The target is an acyl carrier protein from Phyllobacteriaceae, or possibly one domain of it.

Target sequence: MNAIDNARRIVAEATHTPLDQLPEEAGVDTLESWDSIAHVNIILAVEEASQTQLTPEAIVSIVSVRTIAEILDGKTGSND

Starting nanobody, numbered sequentially along the chain: QVQLQESGGGLVQAGGSLRLSCAASGSGYIILDTGWYRQAPGKEREQVAGIFFNGRTNYADSVKGRFTISRDNDTVYLQMNSLKPEDTAVYYCAALGFDYRHSYEAYQYWGQGTQVTVSS

Structure prediction before any mutation:
């Protein structure tokens, strides 16, 4: 499963949004259902999927499917 | 842990304006939702305005059109225009902060309050 698909599944679960409505640009600014509770759940799921404690820079970057995928690909946020 | 510091309160004549500020400090947290609350003598504390993580805002009916909440980085503002004597109260900043480093839980934090007094 590629990083984009994994990121889409994380967002879908936390926001209760069907996968087919989550393109890579879907994010905080396009999803009203991405509220504070969803955001906490997304952060926790991204940490679990990455198997590491995220850096502050990575956590701040969690704003869209694309930026989550960049974390999962190891392109954002070095491991602690 | 999150520390909240309000500023900008004071004495103003009816029809005047004040701008309250709430600065958040601390490490290992993300501020999710922030709001302003007020408590007048003999009344219950009430929410005046809120700003959510996603940028949506809400207002008490008594202040709609007169008050504006906004956010710039770690500081949240309440612009209060067309002030009335009934707006006299202690104003509190409150924030929901998520601890992403240790407890992985969200907590409600409160500032100490700032007095706003509107004279007629």
């Amino acid at each position: 499963m590629n990083a984009i698909d994994n990121a889409r599944r994380i967002v879908a679960e936390a926001t209760h949004t069907p996968l087919d409505q989550l393109p890579e640009e879907a994010g905080v600014d396009t999803l009203e259902s991405w509220d504070s509770i969803a955001h906490v759940n997304i952060i926790l799921a991204v940490e679990e999927a990455s198997q590491t404690q995220l850096t502050p820079e990575a956590i701040v970057s969690i704003v869209s499917v694309r930026t989550i995928a960049e974390i999962l690909d190891g392109k954002t946020g070095s491991n602690d | 842990q999150v520390q909240l510091q309000e500023s900008g309160g004071g004495l103003v004549q009816a029809g005047g304006s004040l701008r309250l500020s709430c600065a958040a400090s601390g490490s290992g947290y993300i501020i999710l939702d922030t709001g302003w609350y007020r408590q007048a003598p003999g009344k219950e504390r009430e929410q005046v305005a809120g700003i959510f993580f996603n940028g949506r805002t809400n207002y008490a009916d008594s202040v709609k059109g007169r008050f504006t909440i906004s956010r710039d980085n770690d500081t949240v503002y309440l612009q209060m225009n067309s002030l009335k004597p009934e707006d006299t109260a202690v104003y509190y900043c409150a924030a929901l902060g998520f601890d992403y480093r240790h407890s992985y839980e969200a907590y409600q934090y409160w500032g100490q309050g700032t007095q706003v007094t509107v004279s007629s």

All structures and outcomes here are computed predictions, with no experiment to confirm them.

Do I30F, L32Q and F53W weaken or strengthen the binder's predicted grip? They weaken it greatly. The original residues rest on the target: I30 on I59, L32 on S36, and F53 on V28, S36 and H39. The variant has no reliable pose; added bulk or polarity may be responsible.

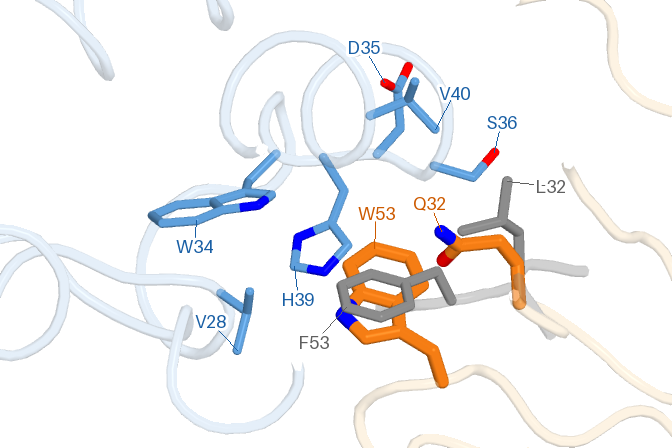
F53W and L32Q near target V28, S36 and H39, with old side chains gray, new ones orange and target residues blue. Each close-up shows one of several predicted models, with close polar atoms joined by dashes; a bond that most other predictions lack is treated as absent in the text.

Is the N54R, R56I variant a poorer predicted binder than the running best? Yes, far poorer, with no dependable pose. In CDR2, N54 grazes an acidic target loop and R56 lies against its E32. Moving the positive charge might spoil that fit, though neither change is isolated.

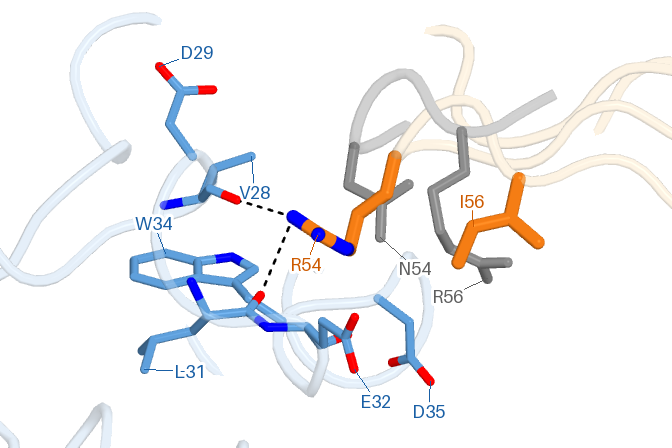
N54R and R56I beside target D29, E32 and D35.

Could D33N weaken the modelled interaction? Yes, severely. D33 in CDR1 hydrogen-bonds to target S36, while the variant cannot be placed confidently. Asparagine is similar in size but neutral, suggesting that the serine prefers a charged acceptor.

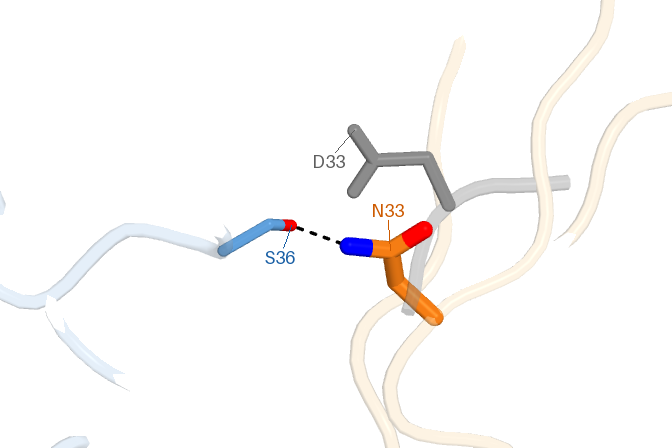
D33N beside target S36.

If we make L32I and Y100R, do we lose predicted affinity? No, it is about the same, so both are set aside. I32 extends from target S36 to H39 and V40. In CDR3, R100 leaves target P56 and I59 for a salt bridge with E47 and a hydrogen bond to the L54 backbone. The pose shifts and binder R56 and Y104 lose their contacts, perhaps cancelling the gains.

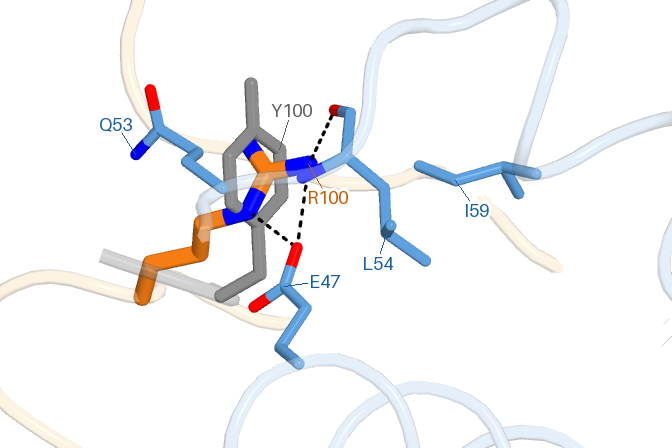
Y100R near target E47, Q53, L54 and I59, with the old binder laid onto the new pose.

With N54T and Y100F, would you expect a stronger or weaker binder? Much weaker, with no trustworthy pose. Threonine adds branching beside the acidic target loop, and phenylalanine removes the hydroxyl from the ring lying on target P56 and I59. The old contacts do not explain so large a drop.

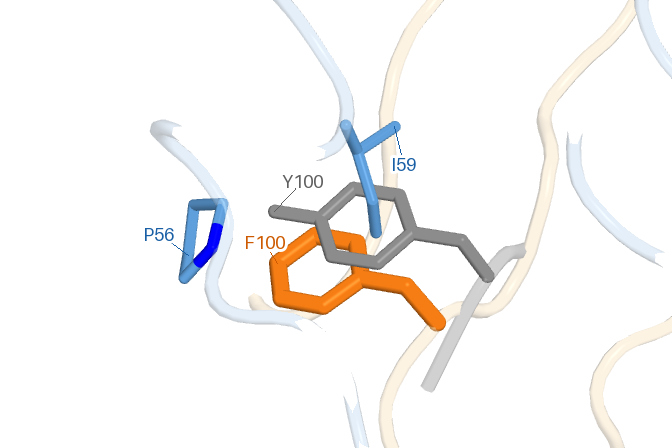
Y100F beside target P56 and I59.

Do L32V, D33N and N54T loosen or tighten the computed grip? They loosen it, and the pose is uncertain. Both CDR1 changes alter residues touching target S36. D33N is harmful alone, making it the likeliest cause.

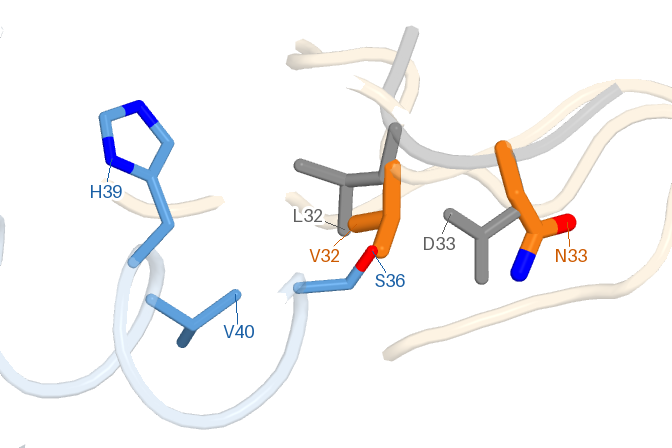
L32V and D33N near target S36, H39 and V40, with the variant laid onto the earlier design's pose.

Is the D33E, F98Y, S103R variant expected to bind more poorly than the running best? No, far better, and it becomes the running best. The longer E33 keeps the hydrogen bond to target S36 and also nestles against it. Y98 stays on target I43 and L44, trades V40 for I59, and hydrogen-bonds to E47. Position 103 has no stable contact before or after. Binder I30, L32 and F52 gain target V60, H39 and W34 respectively, suggesting a snugger fit, but this variant cannot apportion the credit.

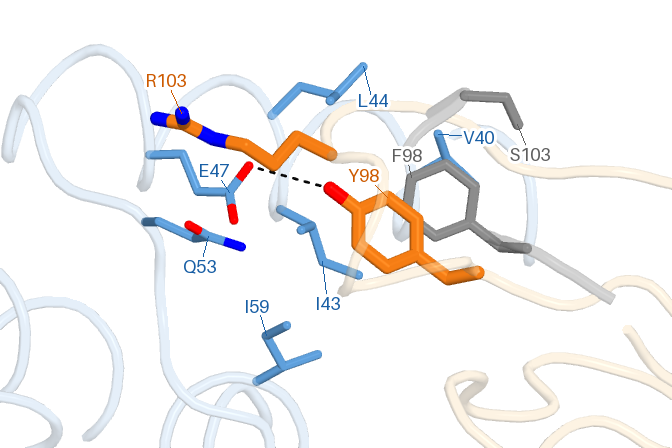
F98Y and S103R near target I43, L44, E47 and I59.

Could F52E weaken the predicted interaction? Yes, drastically. F52 in CDR2 covers target W34, D35, S36 and H39, whereas glutamate only brushes D35 and S36, and binder E33 loses its hydrogen bond. Losing the ring and placing an acid beside target D35 probably both hurt.

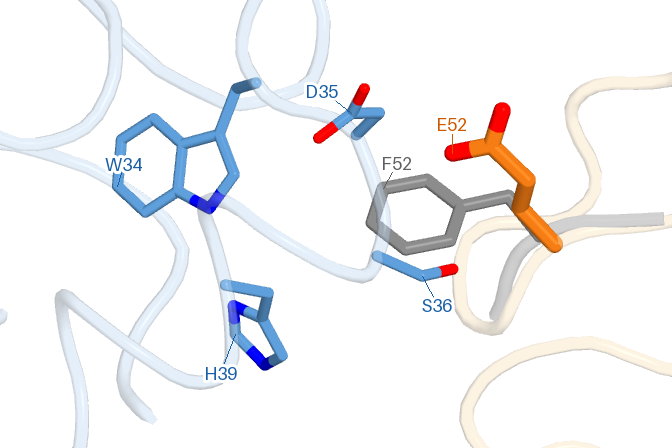
F52E beside target W34, D35, S36 and H39.

If we make L32S, F53L and Y100K, does modelled affinity fall? Yes, sharply, and no convincing pose emerges. L32 and F53 lie against target H39, and Y100 against P56. The replacements shed much nonpolar surface, a plausible shared cause.

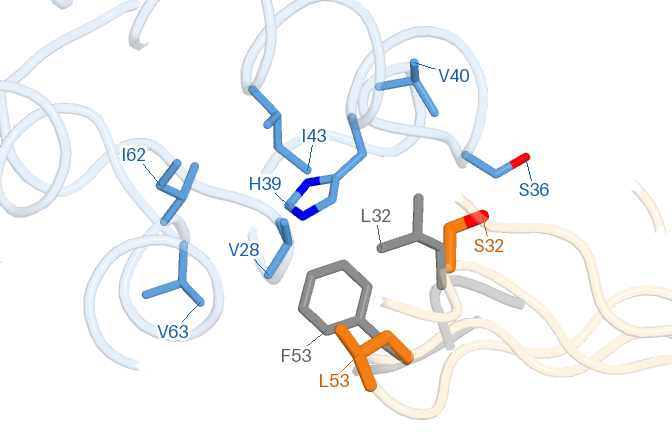
F53L and L32S near target V28, S36 and H39, with the variant laid onto the earlier design's pose.

Would Y98F give a stronger or weaker predicted binder? Neither; it is comparable, and Y98 stays. Phenylalanine keeps the contacts with target I43, L44 and I59 but drops the hydrogen bond to E47. The ring's packing therefore seems to matter more than the hydroxyl.

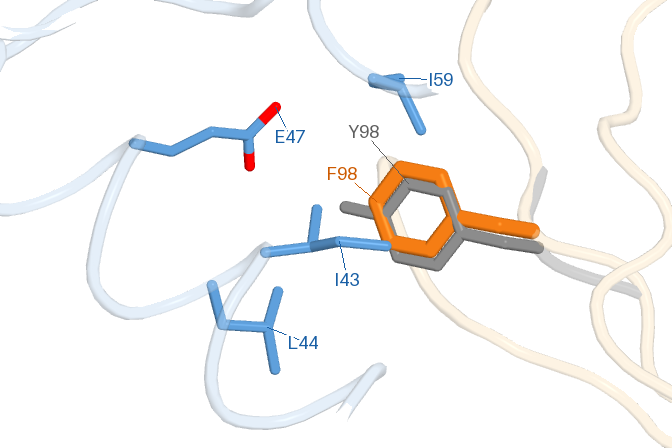
Y98F among target I43, L44, E47 and I59.

Does F53V weaken or strengthen the modelled hold on the target? It weakens it. F53 leans on target V28 and H39, while valine only skims H39 and V60, and binder F52 swaps target W34 for V28. Valine is probably too short to fill this space.

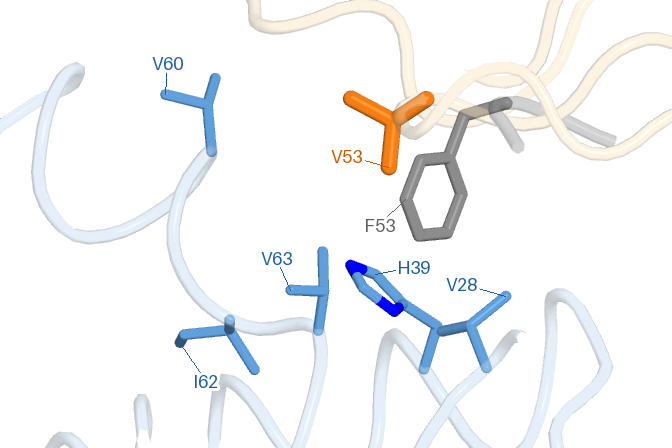
F53V near target V28, H39 and V60.

Is the E33D, Y98F, Y104V variant a poorer computed binder than the running best? Yes, far poorer, and its placement is unreliable. Y98F is neutral alone, so suspicion falls on shortening the acid at target S36, removing the Y104 ring that grazes target L44 and E47, or the combination.

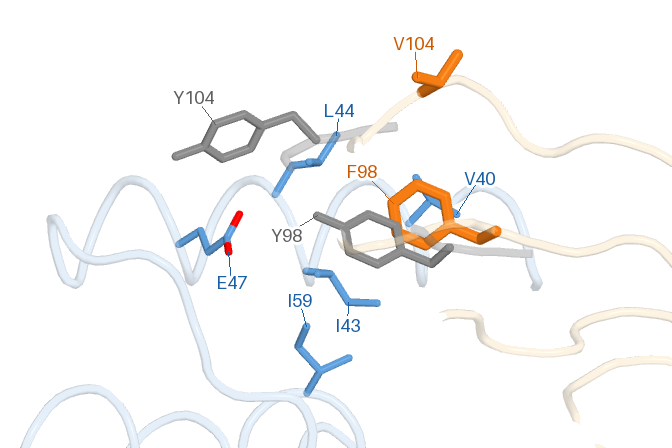
Y98F and Y104V near target I43, L44 and E47.

Could A106P weaken the interaction? Unlikely; it is predicted to strengthen it, and it joins the running best. Both alanine and proline touch target V40. Other contacts rearrange, with binder F52 gaining target V28 but losing H39, and binder F53 reaching target V60. Proline restricts the backbone and may steady CDR3, though the contacts alone do not explain the gain.

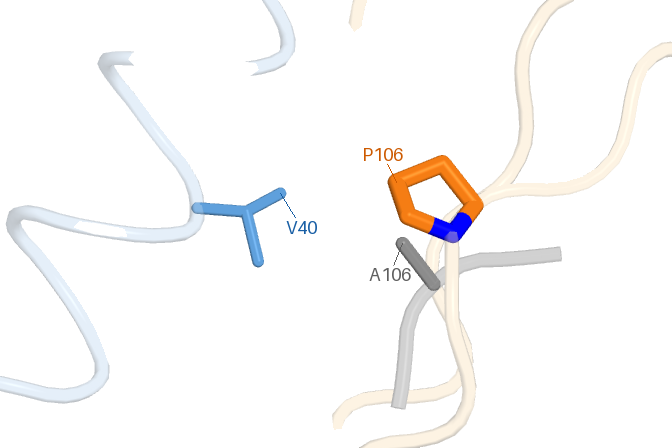
A106P beside target V40.

If we make F52L, do we lose predicted affinity? Yes, it falls. Phenylalanine spans target V28, W34, D35 and S36, but leucine scarcely reaches S36, and binder I30 and F53 both lose target V60. Hydrophobicity alone seems insufficient here without a broad, flat ring.

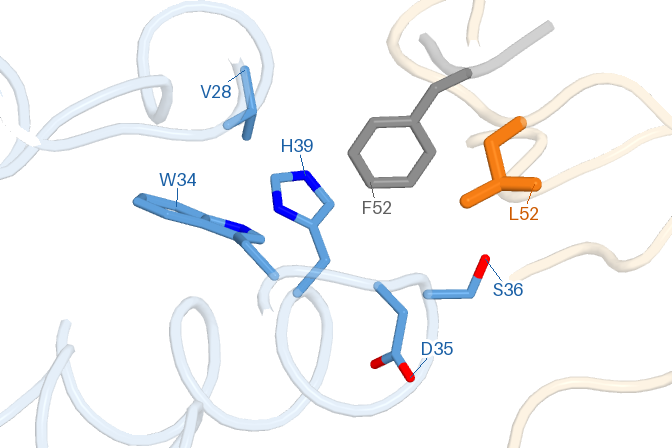
F52L near target V28, W34, D35 and S36.

With I30V and N54S, would you call the modelled binder stronger or weaker? Stronger, and both changes are carried forward. V30 keeps target P56 and I59 but gives up V60. S54 keeps target V28 but loses the hydrogen bond to D29. Smaller side chains might ease crowding, but the contacts show only losses and leave the improvement unexplained.

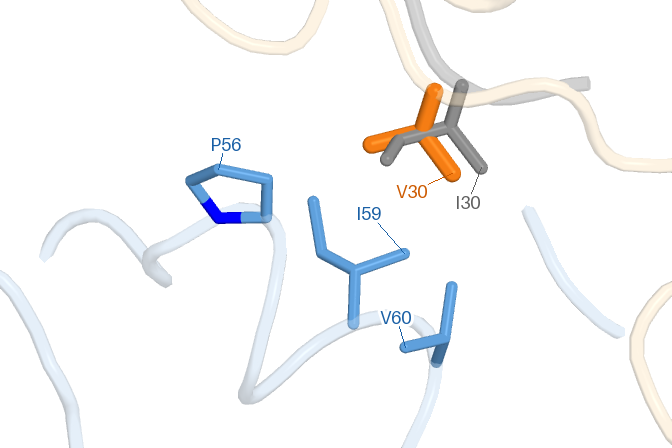
I30V beside target P56, I59 and V60.

Does E33D loosen or tighten the predicted grip? It loosens it. Aspartate still hydrogen-bonds to target S36, but binder Y98 loses target I43. Glutamate's extra carbon may let the bond form while the rest of the binder sits comfortably, which suggests D33E contributes to the earlier gain.

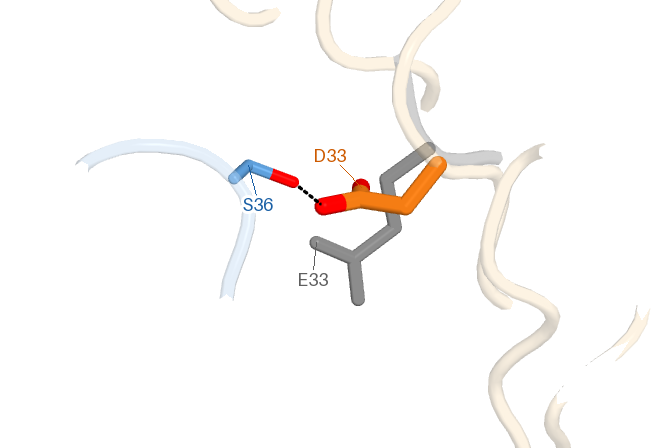
E33D beside target S36.

Is the L32V, S54A, Y100H variant expected to be a poorer binder than the running best? Yes, much poorer. V32 keeps target S36 and adds H39, while A54 stays on target V28. Histidine at 100 hydrogen-bonds to target Q53 but abandons P56 and I59, and binder R101 loses its backbone bond to Q53. Uncovering that nonpolar patch without a compensating salt bridge may be costly, though the three changes are not separated.

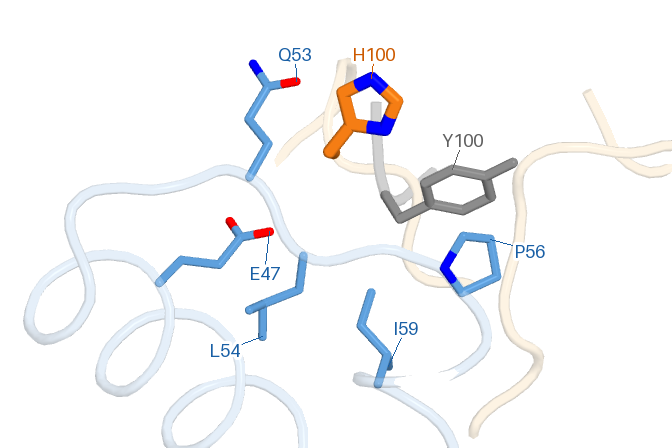
Y100H near target Q53, P56 and I59.

The best design overall carries I30V, D33E, N54S, F98Y, S103R and A106P. It has a confidently modelled interface and is predicted to bind far better than the start.

Final sequence: QVQLQESGGGLVQAGGSLRLSCAASGSGYVILETGWYRQAPGKEREQVAGIFFSGRTNYADSVKGRFTISRDNDTVYLQMNSLKPEDTAVYYCAALGYDYRHRYEPYQYWGQGTQVTVSS

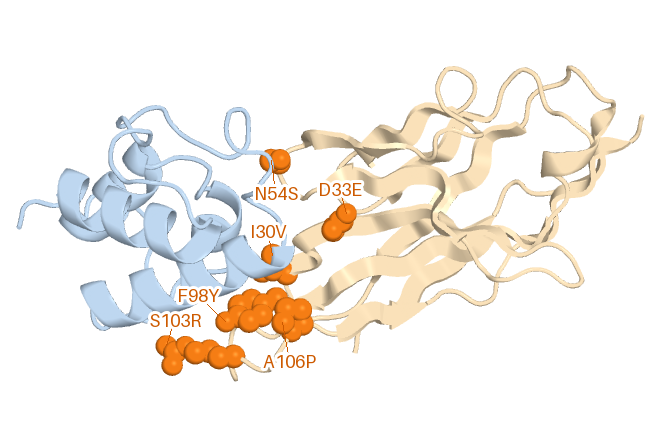
The final complex, with the target pale blue, the binder pale orange and side chains that differ from the start as orange spheres.

For this target, the predictions favor an acid at binder position 33 to hydrogen-bond with target S36, with glutamate preferred to aspartate. They favor phenylalanine at 52, over target W34, D35 and S36, and at 53, against target H39 and V60. Position 98 suits an aromatic ring on the helix bearing target V40 and I43, with the hydroxyl apparently optional, and proline suits 106, beside target V40.

Binder V30 and Y100 cover target P56 and I59, while L32 and the small S54 touch target S36 and V28 respectively, although none of these four is tested alone. In the final model, binder R56 hydrogen-bonds to the target backbone at V28, L31 and W34, and R103 forms a salt bridge with target E47; their separate worth is unknown.

The predictions argue against neutralizing or shortening the acid at 33, putting an acid at 52, or replacing the rings at 52 or 53 with smaller aliphatic side chains.